# Design review: a minibinder for a PRC-barrel protein

The target was a PRC-barrel domain-containing protein from the TACK group.

Target sequence, possibly one domain of the protein: MVRYSIEKLAHKTVVTDKGAVIGKVVDLICDELSGKMLSIIVEEIKGSEKSITRLLMKDAEGNLLLPYNTVSSIGDMVVVSEKLLQVYAATKRGG

Starting binder sequence: SLSVEERLDRLGERLARENPNIRVFLYHFENSKGPDAPPVVLVLVVAKPGVDEDEVHRELEEILQPELERAIGKRVLKDNILFPKRN

A model of the two together, with the target as the first chain:
């Protein structure tokens, strides 16, 4: 897997479907063989709700890796599903 | 019969056949303003080394909007065409 820089998508605020602000998009990860988007990389805001974020994978700089399939909508903001984030976090921990 | 995702995959494959120096990946999302707003399409273009990305960007800007609307079957909001940079 290869990290790609995506300056033009960067800076959109990431918020959950319950209204919790997680942070801002800074990058994405794609599968280098297929080119399919795998994850968005999110710079977590200070004071974010840790029950949502503490089990998510992070890169070496502390940014969150959110699976792309947790994104429910895009517009002025990126909206992610809290339920899917919790399911993904539980799967990673159990596996 | 084909899902929107399958139609978008086929469009990306066709564009790659017509320009073998690139691969095109298309992702659609619901607009955050709701289902009555046009869906948002992200366009990722992976180009071979040495390809003039500005030329490719210009060519795709001329053709993508109508192709996306044909594939999705309604008006779309095309977000930026992105050329990921390898690190």
């Amino acid at each position: 897997m290869v990290r790609y820089s995506i300056e033009k998508l960067a800076h959109k605020t990431v918020v959950t479907d319950k209204g919790a602000v997680i942070g801002k998009v800074v990058d994405l990860i794609c599968d280098e063989l297929s080119g399919k988007m795998l994850s968005i990389i999110v710079e977590e805001i200070k004071g974010s709700e840790k029950s949502i974020t503490r089990l998510l994978m992070k890169d070496a700089e502390g940014n969150l890796l959110l699976p792309y399939n947790t994104v429910s909508s895009i517009g002025d903001m990126v909206v992610v599903s809290e339920k899917l984030l919790q399911v993904y976090a539980a799967t990673k921990r159990g596996g | 019969s084909l899902s929107v995702e399958e139609r978008l995959d086929r469009l990306g494959e066709r564009l790659a056949r017509e320009n073998p120096n690139i691969r095109v990946f298309l992702y659609h999302f619901e607009n955050s303003k709701g289902p009555d707003a046009p869906p948002v399409v992200l366009v990722l273009v992976v180009a071979k080394p040495g390809v003039d990305e500005d030329e490719v960007h210009r060519e795709l800007e001329e053709i993508l909007q109508p192709e996306l609307e044909r594939a999705i079957g309604k008006r779309v909001l095309k977000d930026n065409i992105l050329f990921p940079k390898r690190n």

All structures and effects here were computed, not measured, and each effect rests on how a prediction model rated the interface.

## 1. F29S/E30R/F83L

F29S/E30R/F83L, in the binder's first strand, the following loop and the third strand, was predicted to be neutral. It removed two aromatic rings and reversed a charge. Neither this variant nor the starting design could be placed reliably on the target, so there were no contacts to compare. The starting design remained the current lead.

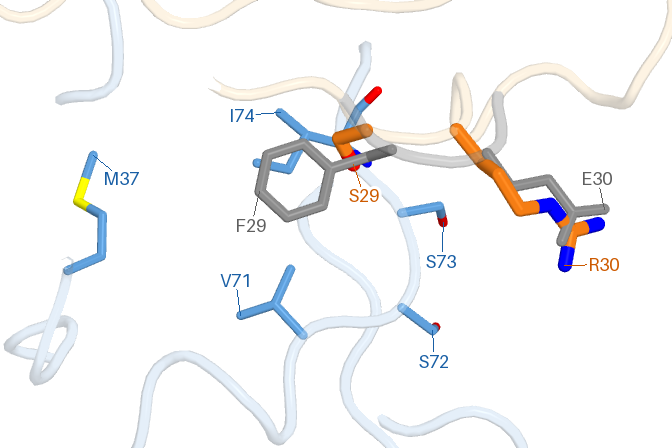
F29S and E30R are shown with target M37 and V71 to I74, with old side chains in gray, new ones in orange and target residues in blue. Each close-up shows one of several predicted models, with close polar atoms joined by dashes; some don't hold up in repeat predictions, and the text doesn't count them.

## 2. L42Q/L82F

Predicted affinity was lower with L42Q/L82F, which was dropped. A polar amide replaced a leucine in the second strand, and a larger aromatic ring replaced another in the third. The binding mode stayed uncertain, leaving the decline unexplained.

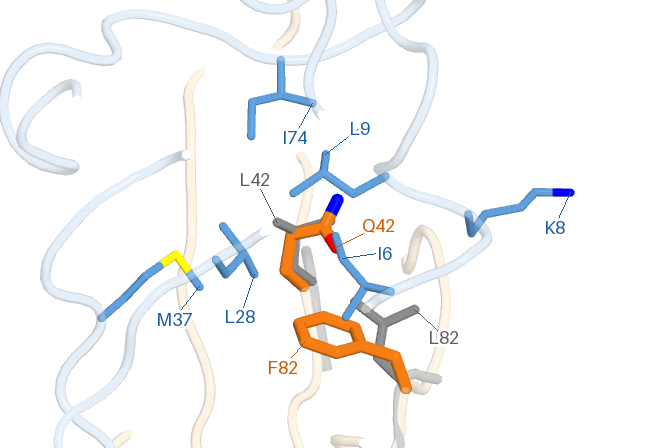
L82F and L42Q are shown with target I6, K8, L9, L28, M37 and I74.

## 3. R23K/F29Y

R23K/F29Y, both in the first strand, was expected to hurt and was not kept. The changes were conservative, preserving a positive charge and an aromatic ring. Without a dependable model of either complex, the loss could not be traced to a contact.

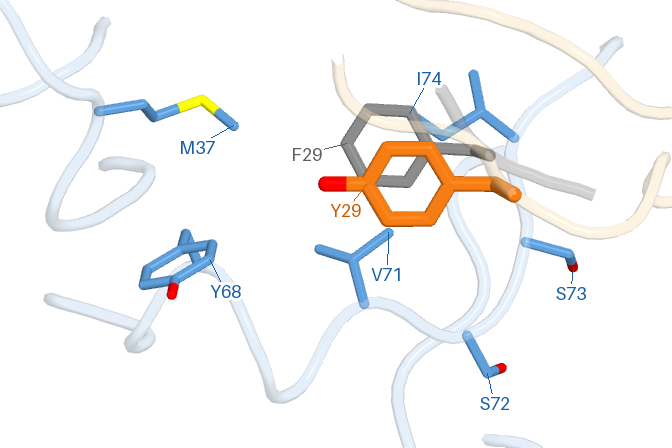
F29Y appears with target M37, Y68 and V71 to I74.

## 4. E30R/L82F

E30R/L82F left predicted affinity about the same. Pairing the loop charge reversal with the bulkier third-strand residue still gave no well-defined interface, and the starting design stayed the current lead.

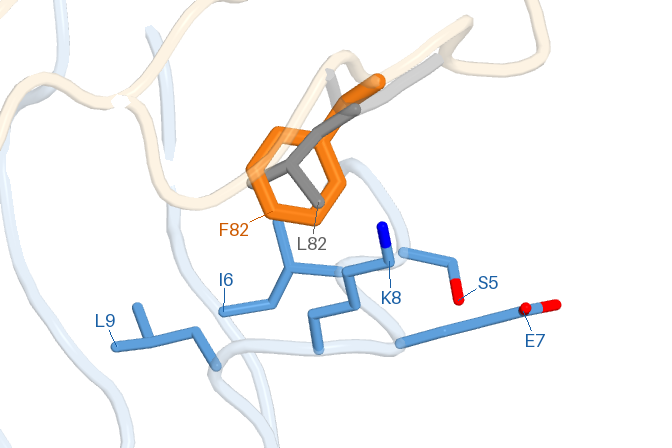
L82F is shown with target S5, I6, E7, K8 and L9.

## 5. L42I/P84L

With L42I/P84L, the binder was predicted to bind far more tightly, and this variant became the current lead. A defined binding mode emerged. Binder I42, in the second strand, lay against target I6 and M37, while binder L84, in the loop after the third strand, met target Y4, I6 and L28.

Both side chains thus covered a hydrophobic patch around target I6. Isoleucine is well suited to strands, and replacing proline frees the backbone and restores an amide hydrogen. Either effect may have mattered, but the two changes were not tested separately.

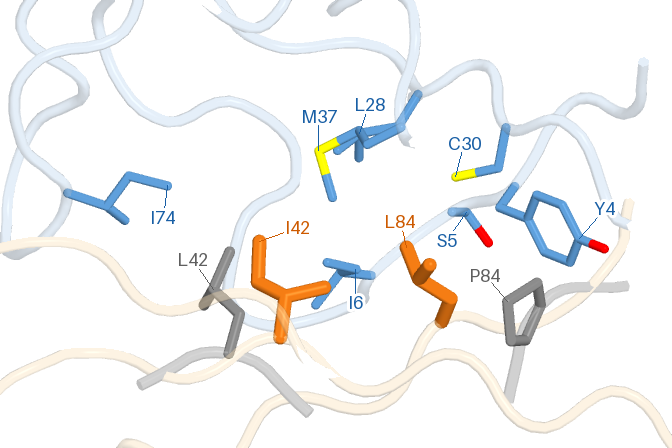
P84L and L42I are shown with target Y4, S5, I6, L28, C30, M37 and I74.

## 6. F29N/L44K/L84E

The modelled interaction became much weaker with F29N/L44K/L84E, which was discarded. In the current lead, binder F29 rested on target Y68, V71 and I74, and binder L44, in the second strand, joined L84 against target Y4. The variant no longer docked reliably. Burying polar or charged groups on these largely nonpolar surfaces was probably too costly, though no single change could be blamed.

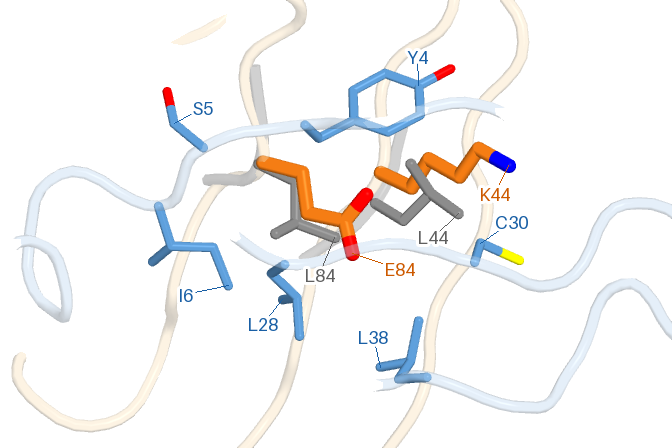
L84E and L44K appear with target Y4, S5, I6, L28, C30 and L38.

## 7. F25D/E30Q/L84I

F25D/E30Q/L84I was predicted to be strongly deleterious and was not kept. In the first strand, binder F25 had covered target S34 and G35, whereas D25 formed a salt bridge with target K36. Binder I84 still touched target I6 and L28 but no longer Y4. Binder Q30 preserved the main-chain hydrogen bond to target I74.

Elsewhere, binder D9 also paired with target K36, and binder R23 lost its hydrogen bond to the backbone of target L33. Binder Y27 exchanged its contacts with target G35 for a bond to the M37 backbone and contact with Y68. The new salt bridges apparently could not make up for the lost packing.

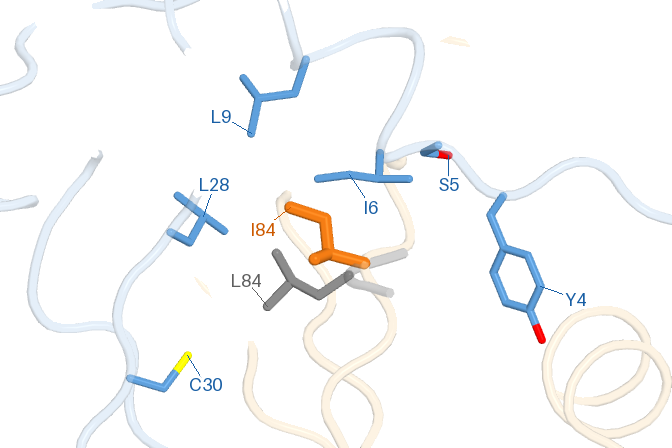
L84I is shown with target Y4, S5, I6, L9, L28 and C30.

## 8. N21D/A37E

N21D/A37E made no appreciable difference to predicted affinity, and the current lead stood. Neither loop position touched the target consistently before or after, which probably explained why the added negative charges were tolerated.

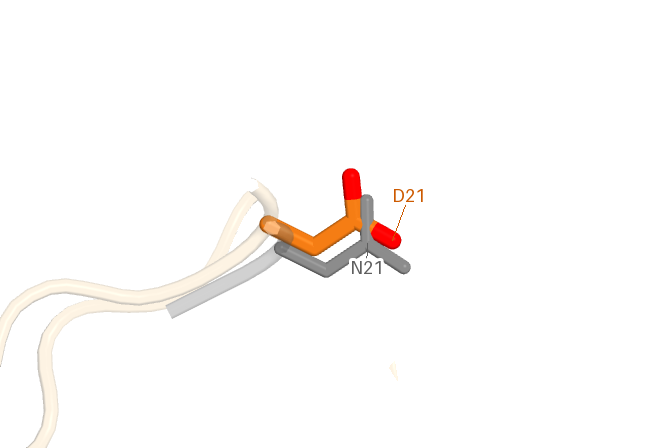
N21D is shown with no target residue near enough to draw.

## 9. S1G/Y27W/V51I

S1G/Y27W/V51I was predicted to be neutral and was not adopted. In the first strand, binder Y27 had contacted target G35 and M37 and hydrogen-bonded to the G35 backbone. Tryptophan lost that bond but spread over target G35, K36 and M37, so the broader ring may have compensated. Binder loop positions 1 and 51 made no lasting target contact in either form.

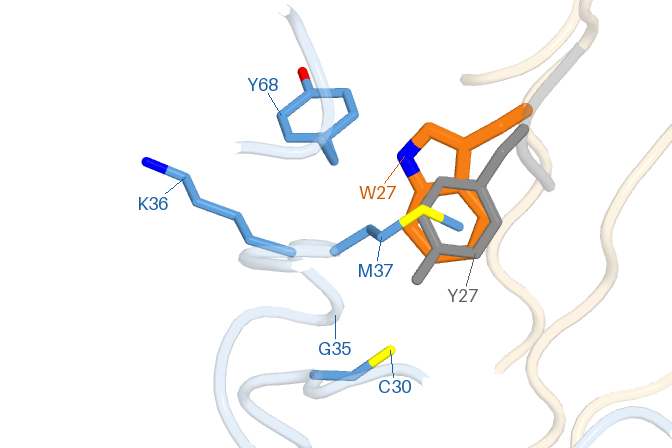
Y27W appears with target C30, G35, K36, M37 and Y68.

## 10. A37E/L44Y/L77D

Predicted affinity was higher with A37E/L44Y/L77D, and all three changes passed into the current lead. Binder L44 had touched only target Y4. Y44 kept that contact, added a hydrogen bond to it, and reached target C30, E32 and G35. Binder Y27 meanwhile shifted its packing from target G35 to Y68.

Tyrosine plausibly suited this partly polar site by offering both a broad ring and a hydroxyl. The binder's loop positions 37 and 77 stayed off the interface, but L44Y was never tested alone, so the gain belonged to the set.

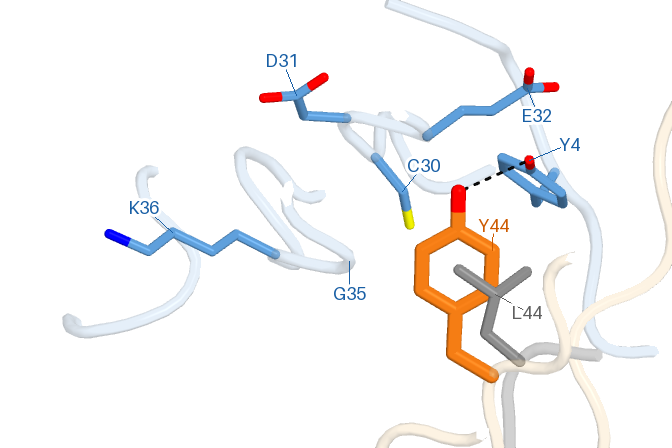
L44Y is shown with target Y4, C30, D31, E32, G35 and K36.

## 11. F29L/D79Q

The F29L/D79Q variant was predicted to bind far more weakly and was dropped. Binder L29 retained target V71 and I74 but fell short of Y68. In the loop before the third strand, binder Q79 kept a backbone hydrogen bond to target K8 but lost the aspartate's salt bridge with it. Binder S32 also lost its bond to the backbone of target M77. The ring's reach, the negative charge or both probably mattered.

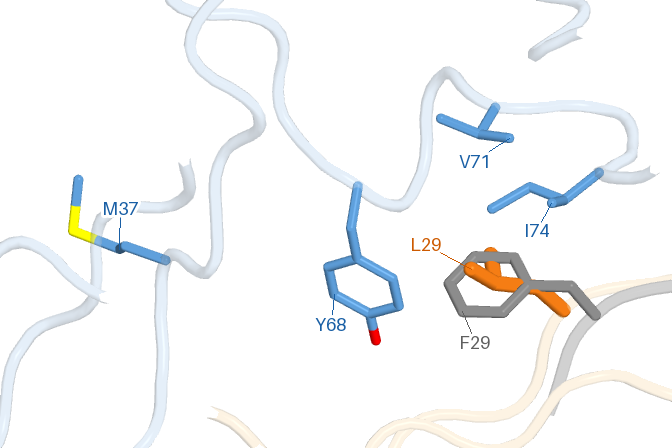
F29L is shown with target M37, Y68, V71 and I74.

## 12. Y27A/R86H

Y27A/R86H was expected to hurt greatly, so the current lead was retained. Binder Y27 had bonded to the backbone of target G35 and leaned on M37 and Y68, while alanine only grazed M37. In the C-terminal loop, binder R86 had contacted target V2 and Y4 and formed a salt bridge with target E32. Histidine kept only the Y4 contact.

The losses spread: binder F29 left target Y68, and binder D79 lost both its links to target K8. This suggested a wider loosening of the interface.

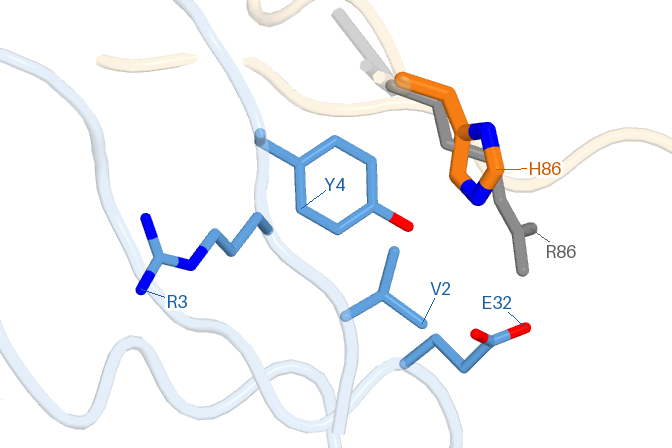
R86H appears with target V2, R3, Y4 and E32.

## 13. N31K/I42R/F83L

With N31K/I42R/F83L, predicted affinity was much lower, and the variant was set aside. Its position on the target became uncertain. Binder N31, in a loop, had only brushed target S73 to G75, as binder F83 had target S5 and I6. Binder I42 had sat against the nonpolar target residues I6 and M37. A long, charged arginine there was a plausible cause, although this variant did not isolate it.

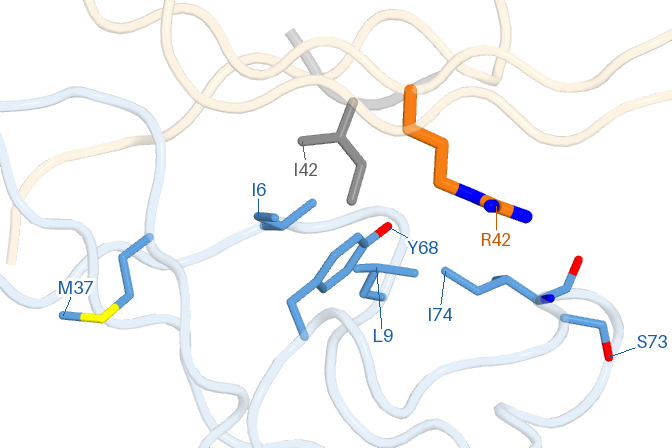
I42R is shown with target I6, L9, M37, Y68, S73 and I74.

## 14. R23E/F83Y

R23E/F83Y made the modelled interaction far weaker and was not kept. No reliable binding mode remained. Binder R23 had donated hydrogen bonds to the backbone of target E32 and L33. Glutamate cannot normally do this and might also have been repelled by target E32. The light contact of binder F83 with target S5 and I6 said little about the effect of adding a hydroxyl.

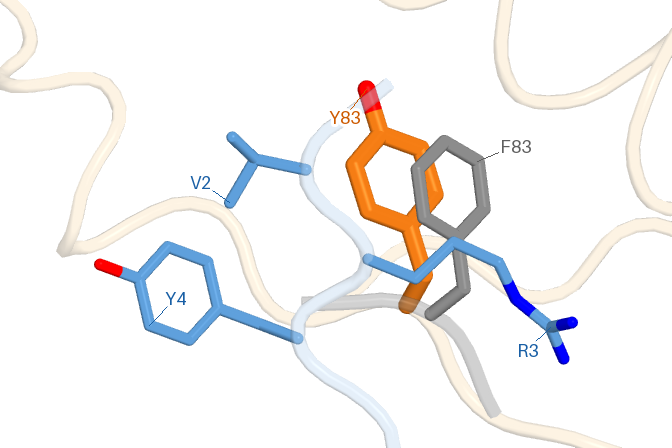
F83Y is shown with target V2, R3 and Y4.

## 15. S32T/R86H

The S32T/R86H variant was predicted to bind about as tightly as the current lead, which stayed in place. In the loop after the first strand, binder T32 kept serine's main-chain bond to target I74 and added packing against G75, but lost hydrogen bonds to the backbone of G75, D76 and M77. Binder H86 again gave up target V2 and E32.

The salt bridge from binder K33 to target D76 and the main-chain bond from binder N87 to target R3 also disappeared, while binder Y27 gained a bond to the backbone of target M37. The contacts did not explain why so much was tolerated. The result did suggest that Y27A was the more damaging change in variant 12.

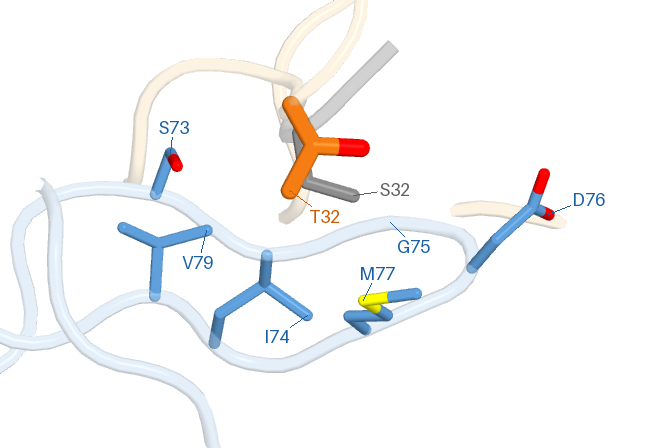
S32T appears with target S73 to M77 and V79.

## 16. F25Y/I42L

F25Y/I42L was predicted to be deleterious and was dropped. Binder Y25 still covered target S34 and G35, and binder L42 still met target I6 and M37. Binder V46 lost contact with target E32, while binder Y27 gained a bond to the backbone of target M37. These small shifts offered no clear explanation. A preference for isoleucine at binder position 42 would fit variant 5, but the hydroxyl at position 25 could also have been responsible.

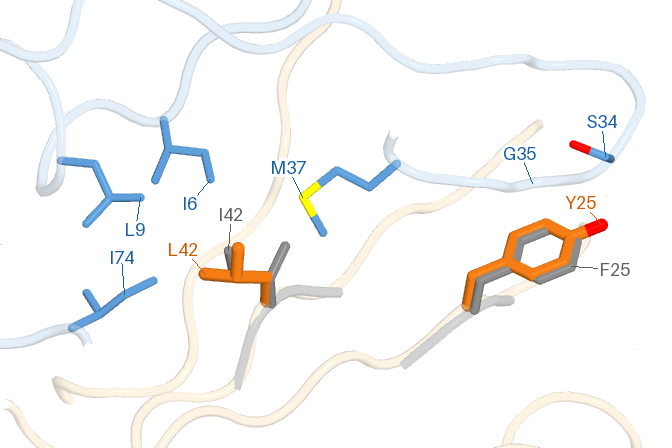
I42L and F25Y are shown with target I6, L9, S34, G35, M37 and I74.

## 17. V40G/D79E/L82K

Predicted affinity fell sharply with V40G/D79E/L82K, which was discarded. The binder could no longer be positioned with confidence. Its second-strand V40 had touched target I74, its L82 had lain on target I6, K8 and L9, and its D79 had paired with K8. Glutamate preserved the charge, so the likelier causes were a strand-destabilizing glycine and a lysine facing a hydrophobic, positively charged site.

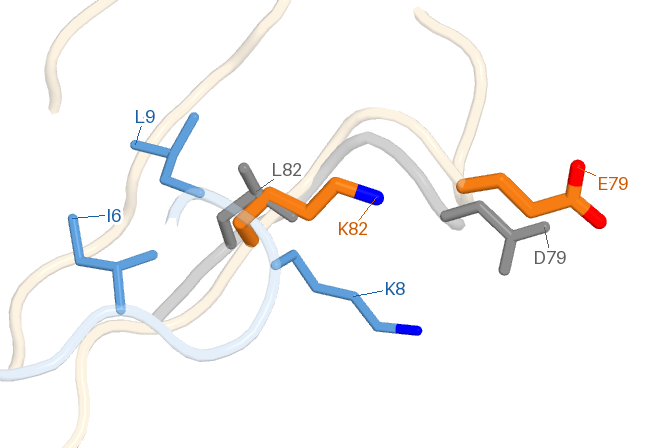
L82K and D79E appear with target I6, K8 and L9.

## 18. S32D/K33R/F83L

S32D/K33R/F83L weakened the modelled interaction and was not adopted. Binder D32 kept bonds to the backbone of target I74, D76 and M77, but lost the bond to G75 and the contact with S73. It also brought a negative charge close to target D76, a possible source of repulsion. Binder R33 maintained the salt bridge with D76, and binder L83 remained marginal to the interface. Binder V46 lost contact with target E32.

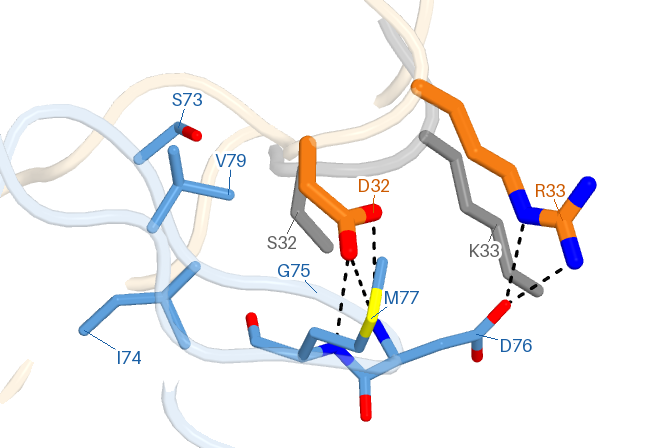
S32D and K33R are shown with target S73 to M77 and V79.

## The final design and what the target wants

The best design was variant 10, which carried A37E/L42I/L44Y/P84L and was predicted to bind far more tightly than the starting design.

Final binder sequence: SLSVEERLDRLGERLARENPNIRVFLYHFENSKGPDEPPVVIVYVVAKPGVDEDEVHRELEEILQPELERAIGKRVDKDNILFLKRN

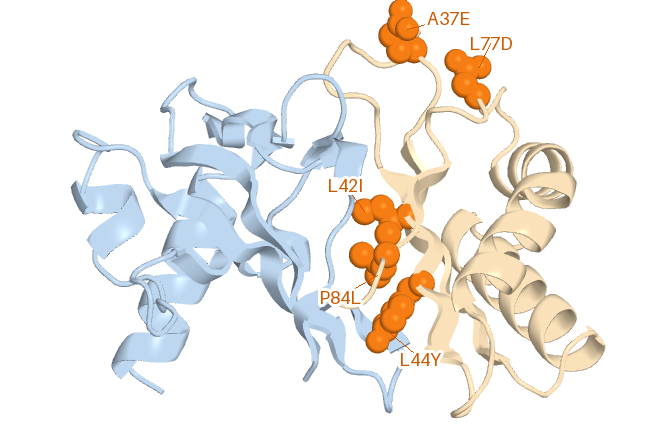
The final complex is shown with the target in pale blue, the binder in pale orange and the side chains changed by A37E/L42I/L44Y/P84L as orange spheres.

The predictions favored hydrophobic coverage around target I6, supplied by binder I42, L82 and L84, with binder V40 against target I74. They also favored aromatic rings at binder positions 25, 27 and 29, spanning target S34, G35, M37, Y68, V71 and I74, and a tyrosine at position 44 beside target Y4. Tryptophan appeared acceptable at position 27.

Around this core, the favored design matched charges: binder K33 with target D76, binder D79 with target K8, and binder R86 with target E32, although the first and last pairs were dispensable in one variant. Binder R23 and S32 offered hydrogen bonds to the target backbone, and binder E30, S32, K85 and N87 paired with it through their own main chains.

Because every variant combined changes, preferences at single positions remained inferences. The predictions argued against polar or charged residues in the hydrophobic core, smaller side chains in place of the first-strand aromatics, acidic residues at binder positions 23 and 32, and loss of the negative charge at position 79.